Q: Which surface of the target does the binder cover? The target is a cell wall galactomannoprotein from Mycena, possibly a single domain of it.

Target sequence: MKLSIAATLATLASLAVPTTLAQLAPTQIVAAIYLVSNISQNARDVLSPLSTSADRATVETAKQTLVNNLNTIINELQADTSGLEKTAPIDDGAAIVAALDSFVGVDRAFLRTVVRKHVMFAQFQVTPPIAAALRALEVATDTFLYALSNMVPQKARRAIERRLGTISSDQAALDTALGDTITVYSQQCTPSPLYPVVLPFCGP

Starting binder, an 84-residue minibinder: SRAERAVAARYPAAKQEAVRAFFARYAAQLRARGYSDAGVEEFFEDFREGVEDPNSGLDFDDPNMSPGELVAEMIVIYLRVLRR

Predicted complex (target, then binder):
């Protein structure tokens, strides 16, 4: 029956999800990097305006929102990594390096904001789930950056050396920010009965 | 202490009490861990160097940074020195 191929392909085509597990074109790689950057920027925008005078209910909601946003970033990085691992190396990575530079800047700013809010989360003893999500983010980020670095072009040795240096410095900066944030959120803290006038004490 | 005064002076007057409170609380913690007075002084000199490092990323003049946010940033540097 010649009709069965067309009907079957139409049905299967409607189930395709080309952006999650498929091979990625270079423009799709760039778009995926900017997508995860935008998720990180939104997470920062939600977190940044929270006040040290916020009550427990507000802080507990903020903790859950932060954990959910961290998991969304992790899920996007994992999907992007899966697509990168199925994709042949490209000849010209200039747009990818530019997108990576932007992503690293955005995520460092986000992590700096997460550090700044630590005292608020520590006062209400909600740091352990945040620390766990940050450790998962570190793994997902390292895996993603490794997969992305494997896309480095083999042509033009001078161009490769310049781009590798830029990618390497971006990786180091983000690794430092993640490590610092995890270390801060892994502290044991004693809530203050006089908060926010007297801040919680955190000891290693 | 010299390190405390130097670090506090980097911040606007409104935030300097948070810096002094940080030094007092974390000096007491170091002494409880067995640091001598000279050891505490040496530790906070290394801390001051970390604060004054241009690569620290600290924004001393951020008008939107609360004292709690300032303390959180100082804890990053404190923990880096502690791990050495």

A: It covers a helical face running from target R116 and K117 across V115 to D180 and Q187, plus the loop from L199 to P204. The binder's fourth helix lies on that face, and its second helix meets the loop. Every structure and effect on binding here is computed, with nothing measured in an assay.

Q: Quick check on Y26I, in the binder's second helix: gain, loss, or wash?

A: A predicted loss. The tyrosine rests against target F201 and hydrogen-bonds to the backbone of C202. Isoleucine keeps neither contact, perhaps because it is too short to reach the loop.

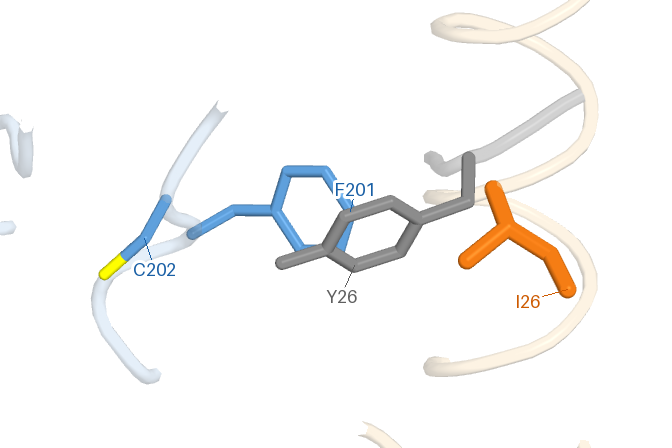
Y26I beside target F201 and C202, with the old side chain gray, the new one orange and target residues blue. Each close-up shows one of several predicted models, with close polar atoms joined by dashes; the text follows the consensus of the predictions, so the two can differ.

Q: Does L82H, in the fourth helix, improve binding, or is it a liability?

A: It's a large predicted liability, and the mutant finds no reliable binding position. The leucine has no lasting target contact, so the contacts don't explain this.

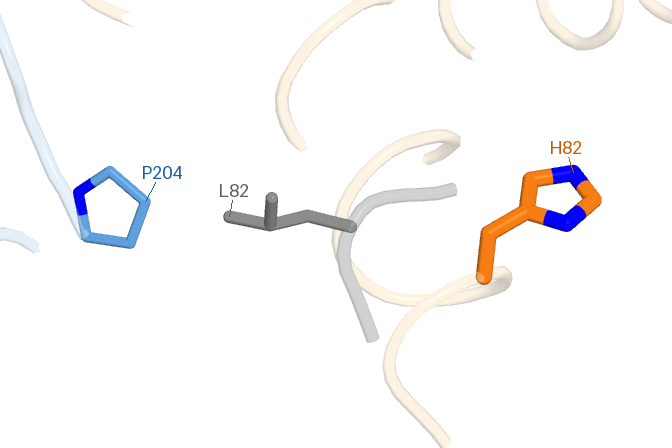
L82H laid onto the earlier pose, near target P204.

Q: Choose one label for E69Y, in the same helix: beneficial, detrimental, or neutral.

A: Strongly detrimental, by prediction. The glutamate lies against target R116 and forms a salt bridge with K117. With tyrosine, no convincing complex emerges, plausibly because this basic patch needs a negative partner.

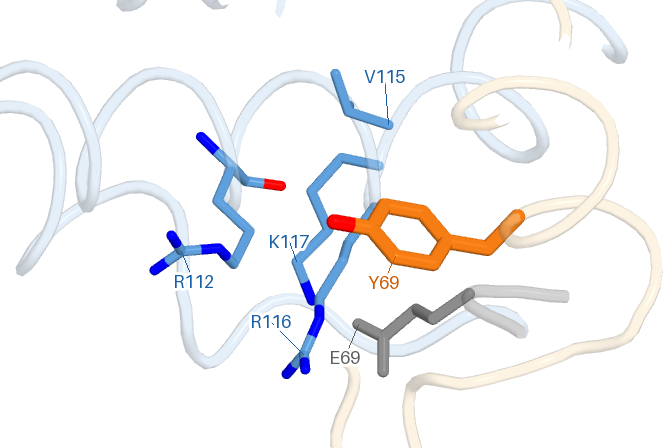
E69Y laid onto the earlier pose, with target R112, V115, R116 and K117.

Q: How does L82M compare with the current lead?

A: It probably matches it. Like leucine, methionine stays clear of the target, though binder R33 now touches target P204. This position may accept a flexible, oily side chain more readily than histidine's polar ring.

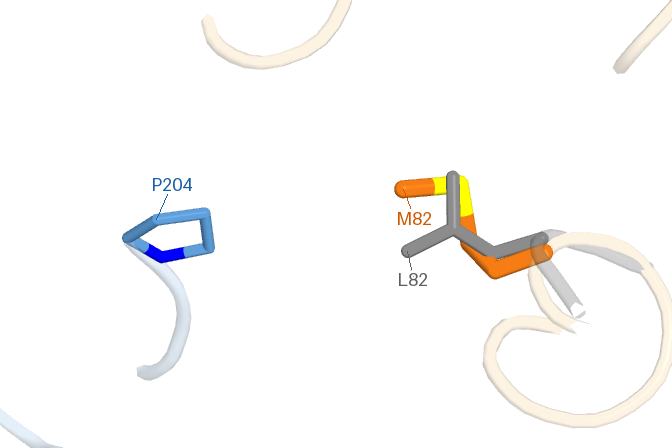
L82M near target P204.

Q: Would R25Y with A72R likely compromise the binder's hold?

A: Yes, severely in the model. Binder R25 originally hydrogen-bonds to the target's L199 backbone and leans on F201, while A72 sits against V115 and R116. The mutant docks differently, with Y25 at target Y146, S149 and Q171, and R72 at T143. A long, positive side chain may fit poorly beside target R116, but neither mutation is isolated.

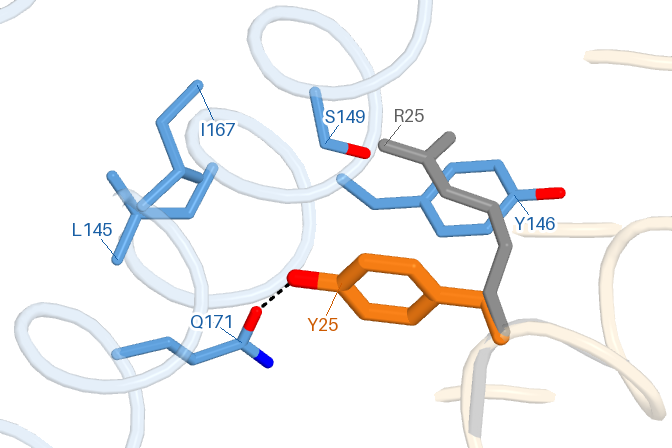
R25Y, with the old binder laid onto the new pose, near target Y146, S149 and Q171.

Q: Quick check on Y26K: gain, loss, or wash?

A: A predicted wash. Lysine gives up the tyrosine's contact with target F201 and its hydrogen bond, and only grazes C202. Those interactions therefore look dispensable. Lysine's reach may help it where isoleucine falls short, but the contacts don't settle that.

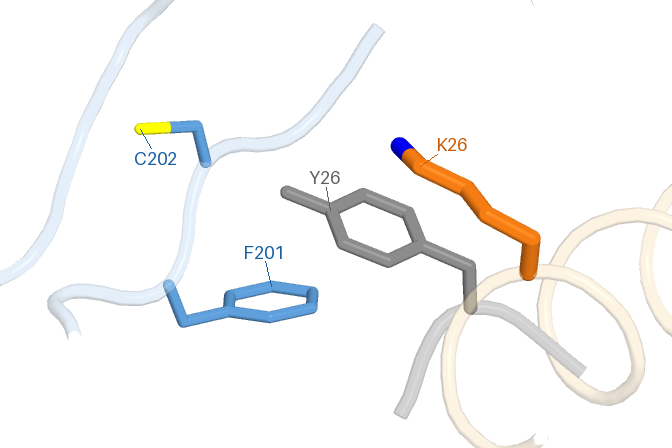
Y26K beside target F201 and C202.

Q: Does Y35F with G68A improve binding, or is it a liability?

A: It greatly improves predicted binding, and this mutant becomes the current lead. Binder position 35, in a loop, makes no lasting target contact either way. In the fourth helix, G68 only brushes the target, whereas alanine nestles against T52, V119 and L199. Binder S66 gains a hydrogen bond to target T52 and I75 meets C202, while A72 leaves V115 and R83 loses its bond to T183. Alanine's methyl group plausibly fills a small hollow and steadies the helix, though the two mutations can't be credited separately.

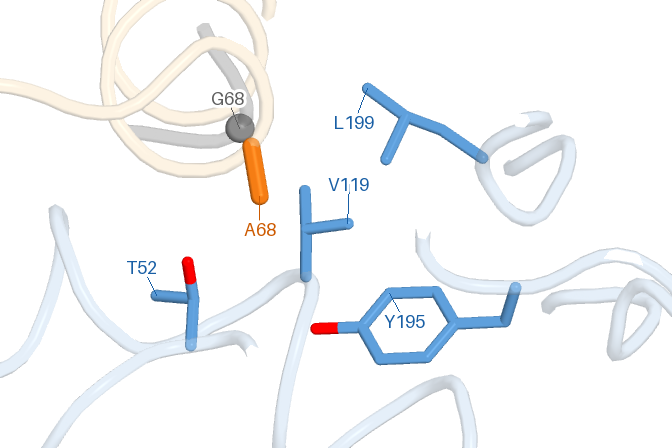
G68A among target T52, V119, Y195 and L199.

Q: Choose one label for E69Y on this new lead: beneficial, detrimental, or neutral.

A: Again strongly detrimental in the prediction. Here the glutamate touches target T52 as well as R116, and still pairs with K117. Tyrosine leaves the binder without a dependable placement, so the added packing nearby apparently can't compensate.

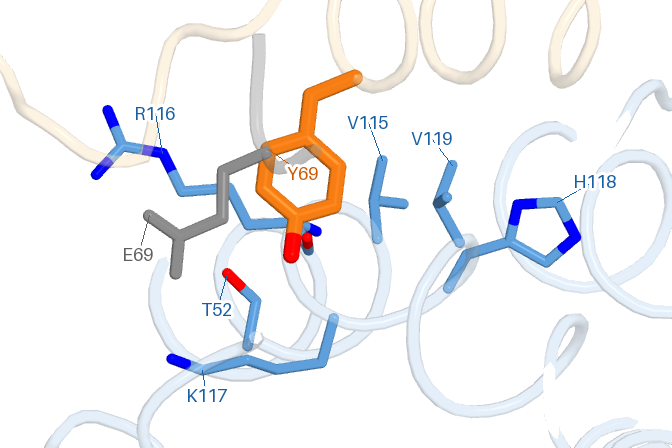
E69Y laid onto the earlier pose, with target T52, R116, K117 and V119.

Q: How does R25Q, in the second helix, compare with the current lead?

A: It probably performs about equally. Glutamine still lies against target F201 but drops the hydrogen bond to the L199 backbone, and binder L79 slips off target Q187. Neither the arginine's charge nor that bond seems essential.

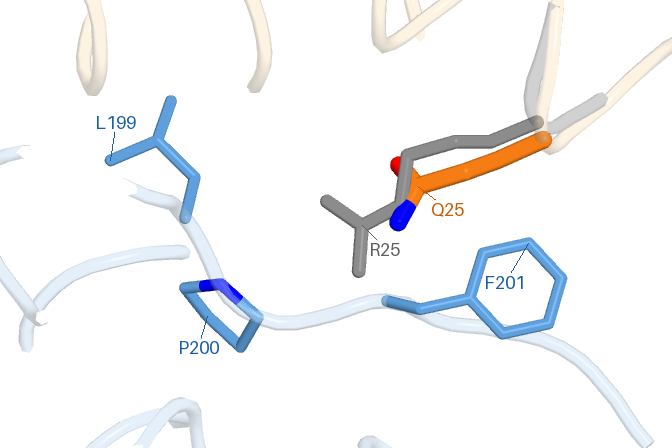
R25Q beside target L199, P200 and F201.

Q: Would G57E with S66F, both in a binder loop, likely compromise the hold?

A: Yes, heavily: the model can no longer place the binder with confidence. In the lead, the G57 backbone hydrogen-bonds to target R112, and S66 to T52. Replacing glycine may restrict the loop, and phenylalanine is bulky and lacks serine's hydroxyl. Either or both could be responsible.

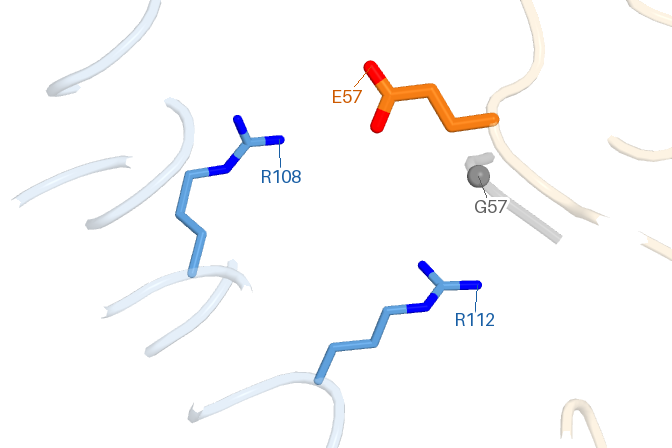
G57E laid onto the earlier pose, near target R108 and R112.

Q: Quick check on E73Q, in the fourth helix: gain, loss, or wash?

A: A predicted gain, making this the current lead. The glutamate forms salt bridges with target R112 and R116, whereas glutamine simply rests against R116. Binder E69 now pairs with R116, and A72 reaches V119. The binder's loop releases target R112, and V76 leaves V184. Removing a neighboring negative charge may let E69 engage the basic patch more fully.

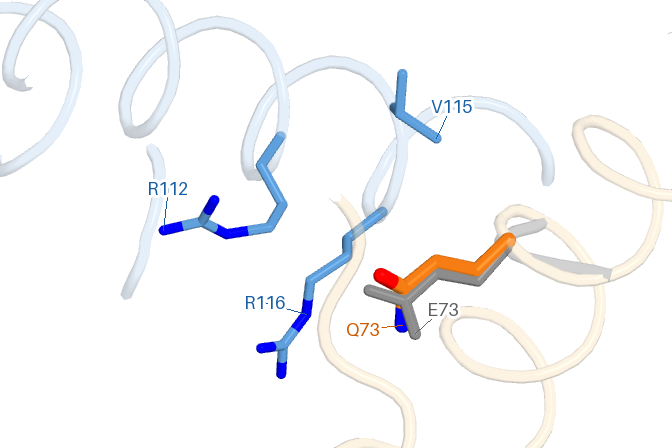
E73Q beside target R112, V115 and R116.

Q: Does L79Y, further along that helix, improve binding, or is it a liability?

A: It's a predicted liability. Leucine fits against target V184 and Q187. Tyrosine trades V184 for T183 and adds a hydrogen bond to Q187, but binder A72 and I75 lose touch with target V119 and C202. The larger ring may nudge the helix out of its seat.

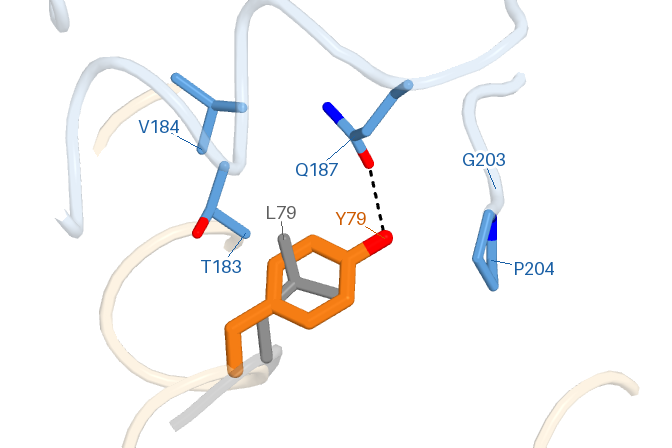
L79Y with target T183, V184 and Q187.

Q: Choose one label for R80A, next door: beneficial, detrimental, or neutral.

A: Detrimental, with a large predicted drop. The arginine's salt bridge to target D180 disappears, alanine puts nothing in its place, and binder Q73 leaves target R116. That charge pair probably anchors this end of the helix.

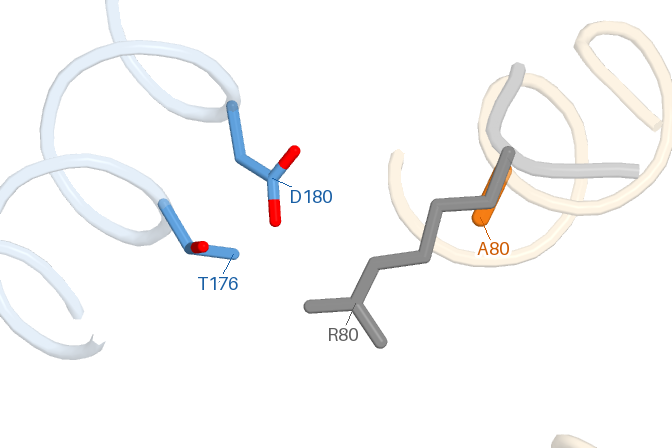
R80A near target T176 and D180.

Q: How does R25V with Q73E compare with the current lead?

A: It probably comes out level. Valine keeps the contact with target F201 without the hydrogen bond to L199. The restored glutamate pairs with target R116, while binder E69 loses that bridge and A72 and I75 leave V119 and C202. New hydrogen bonds, from binder Q29 to target C202 and from the D59 backbone to R116, may compensate. Paired mutations leave the cause unclear, and the lead keeps R25 and Q73.

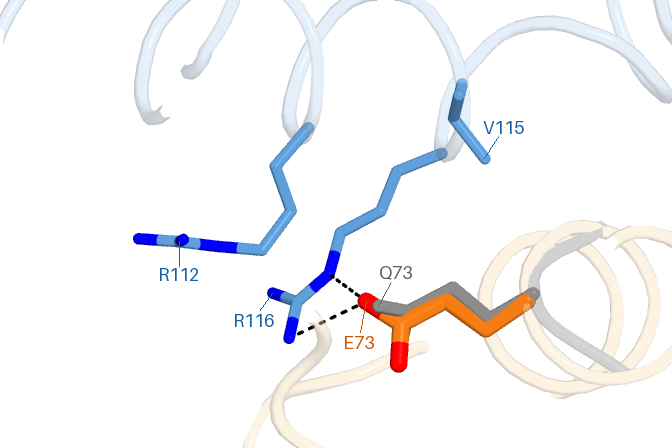
Q73E beside target R112, V115 and R116.

Q: Would R25Q with V76P likely compromise the hold?

A: Yes, drastically by prediction, with no trustworthy complex left. In the lead, binder V76 sits against target V115 and D180, and R25 engages the loop. R25Q alone is neutral on an earlier lead, so suspicion falls on proline, which lacks a backbone NH and tends to kink helices.

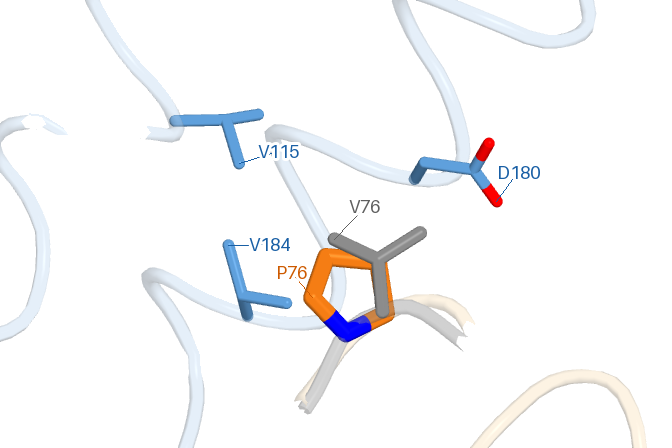
V76P laid onto the earlier pose, with target V115, D180 and V184.

Q: Quick check on E69N: gain, loss, or wash?

A: A large predicted loss. The glutamate now bridges to both target R116 and K117 while touching T52. With the shorter, uncharged asparagine, the binder has no settled position. Since tyrosine fares as poorly, the need is probably for charge and reach together.

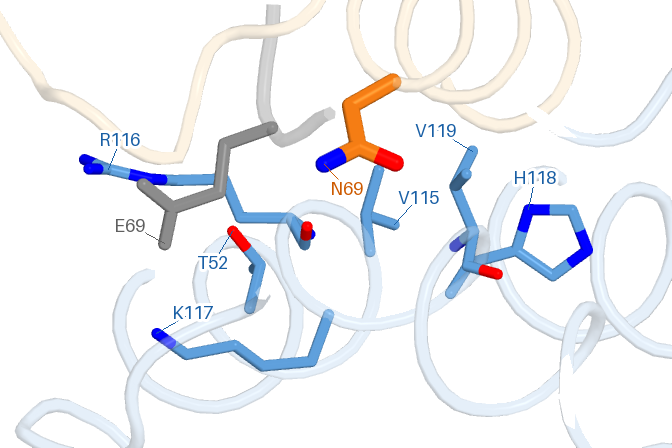
E69N laid onto the earlier pose, with target T52, R116 and K117.

Q: Which design comes out best overall?

A: The one carrying Y35F, G68A and E73Q. It is predicted to be far better than the start, with a confidently modelled interface.

Final binder: SRAERAVAARYPAAKQEAVRAFFARYAAQLRARGFSDAGVEEFFEDFREGVEDPNSGLDFDDPNMSPAELVAQMIVIYLRVLRR

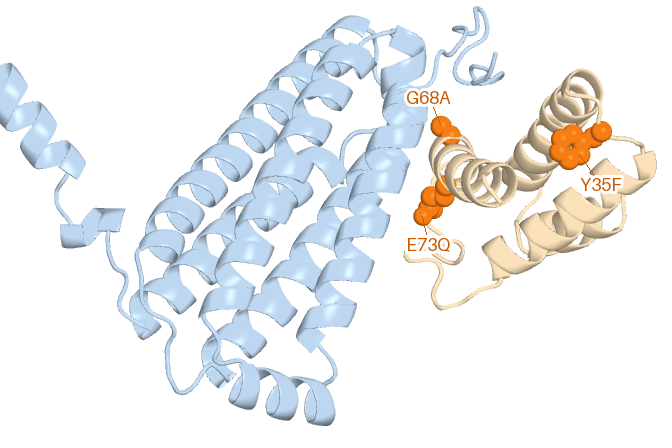
The whole final complex, with the target pale blue, the binder pale orange and side chains that differ from the start as orange spheres.

Q: What does this target want from a binder?

A: The predictions favor an intact fourth helix held by opposite charges: binder E69 against target R116 and K117, and binder R80 against target D180. Along it they favor compact nonpolar side chains: A68 (introduced together with F35), A72, V76 and L79. Neutral glutamine is preferred at binder position 73, though glutamate holds level when paired with V25. Facing the target's F201 loop, the binder has more freedom, accepting glutamine at 25 and lysine at 26.

They disfavor removing the charge at binder 69 or 80, and placing isoleucine at 26, tyrosine at 79 or histidine at 82. Arginine at 72, proline at 76 and the loop mutations G57E and S66F also look risky, though each appears only alongside another change.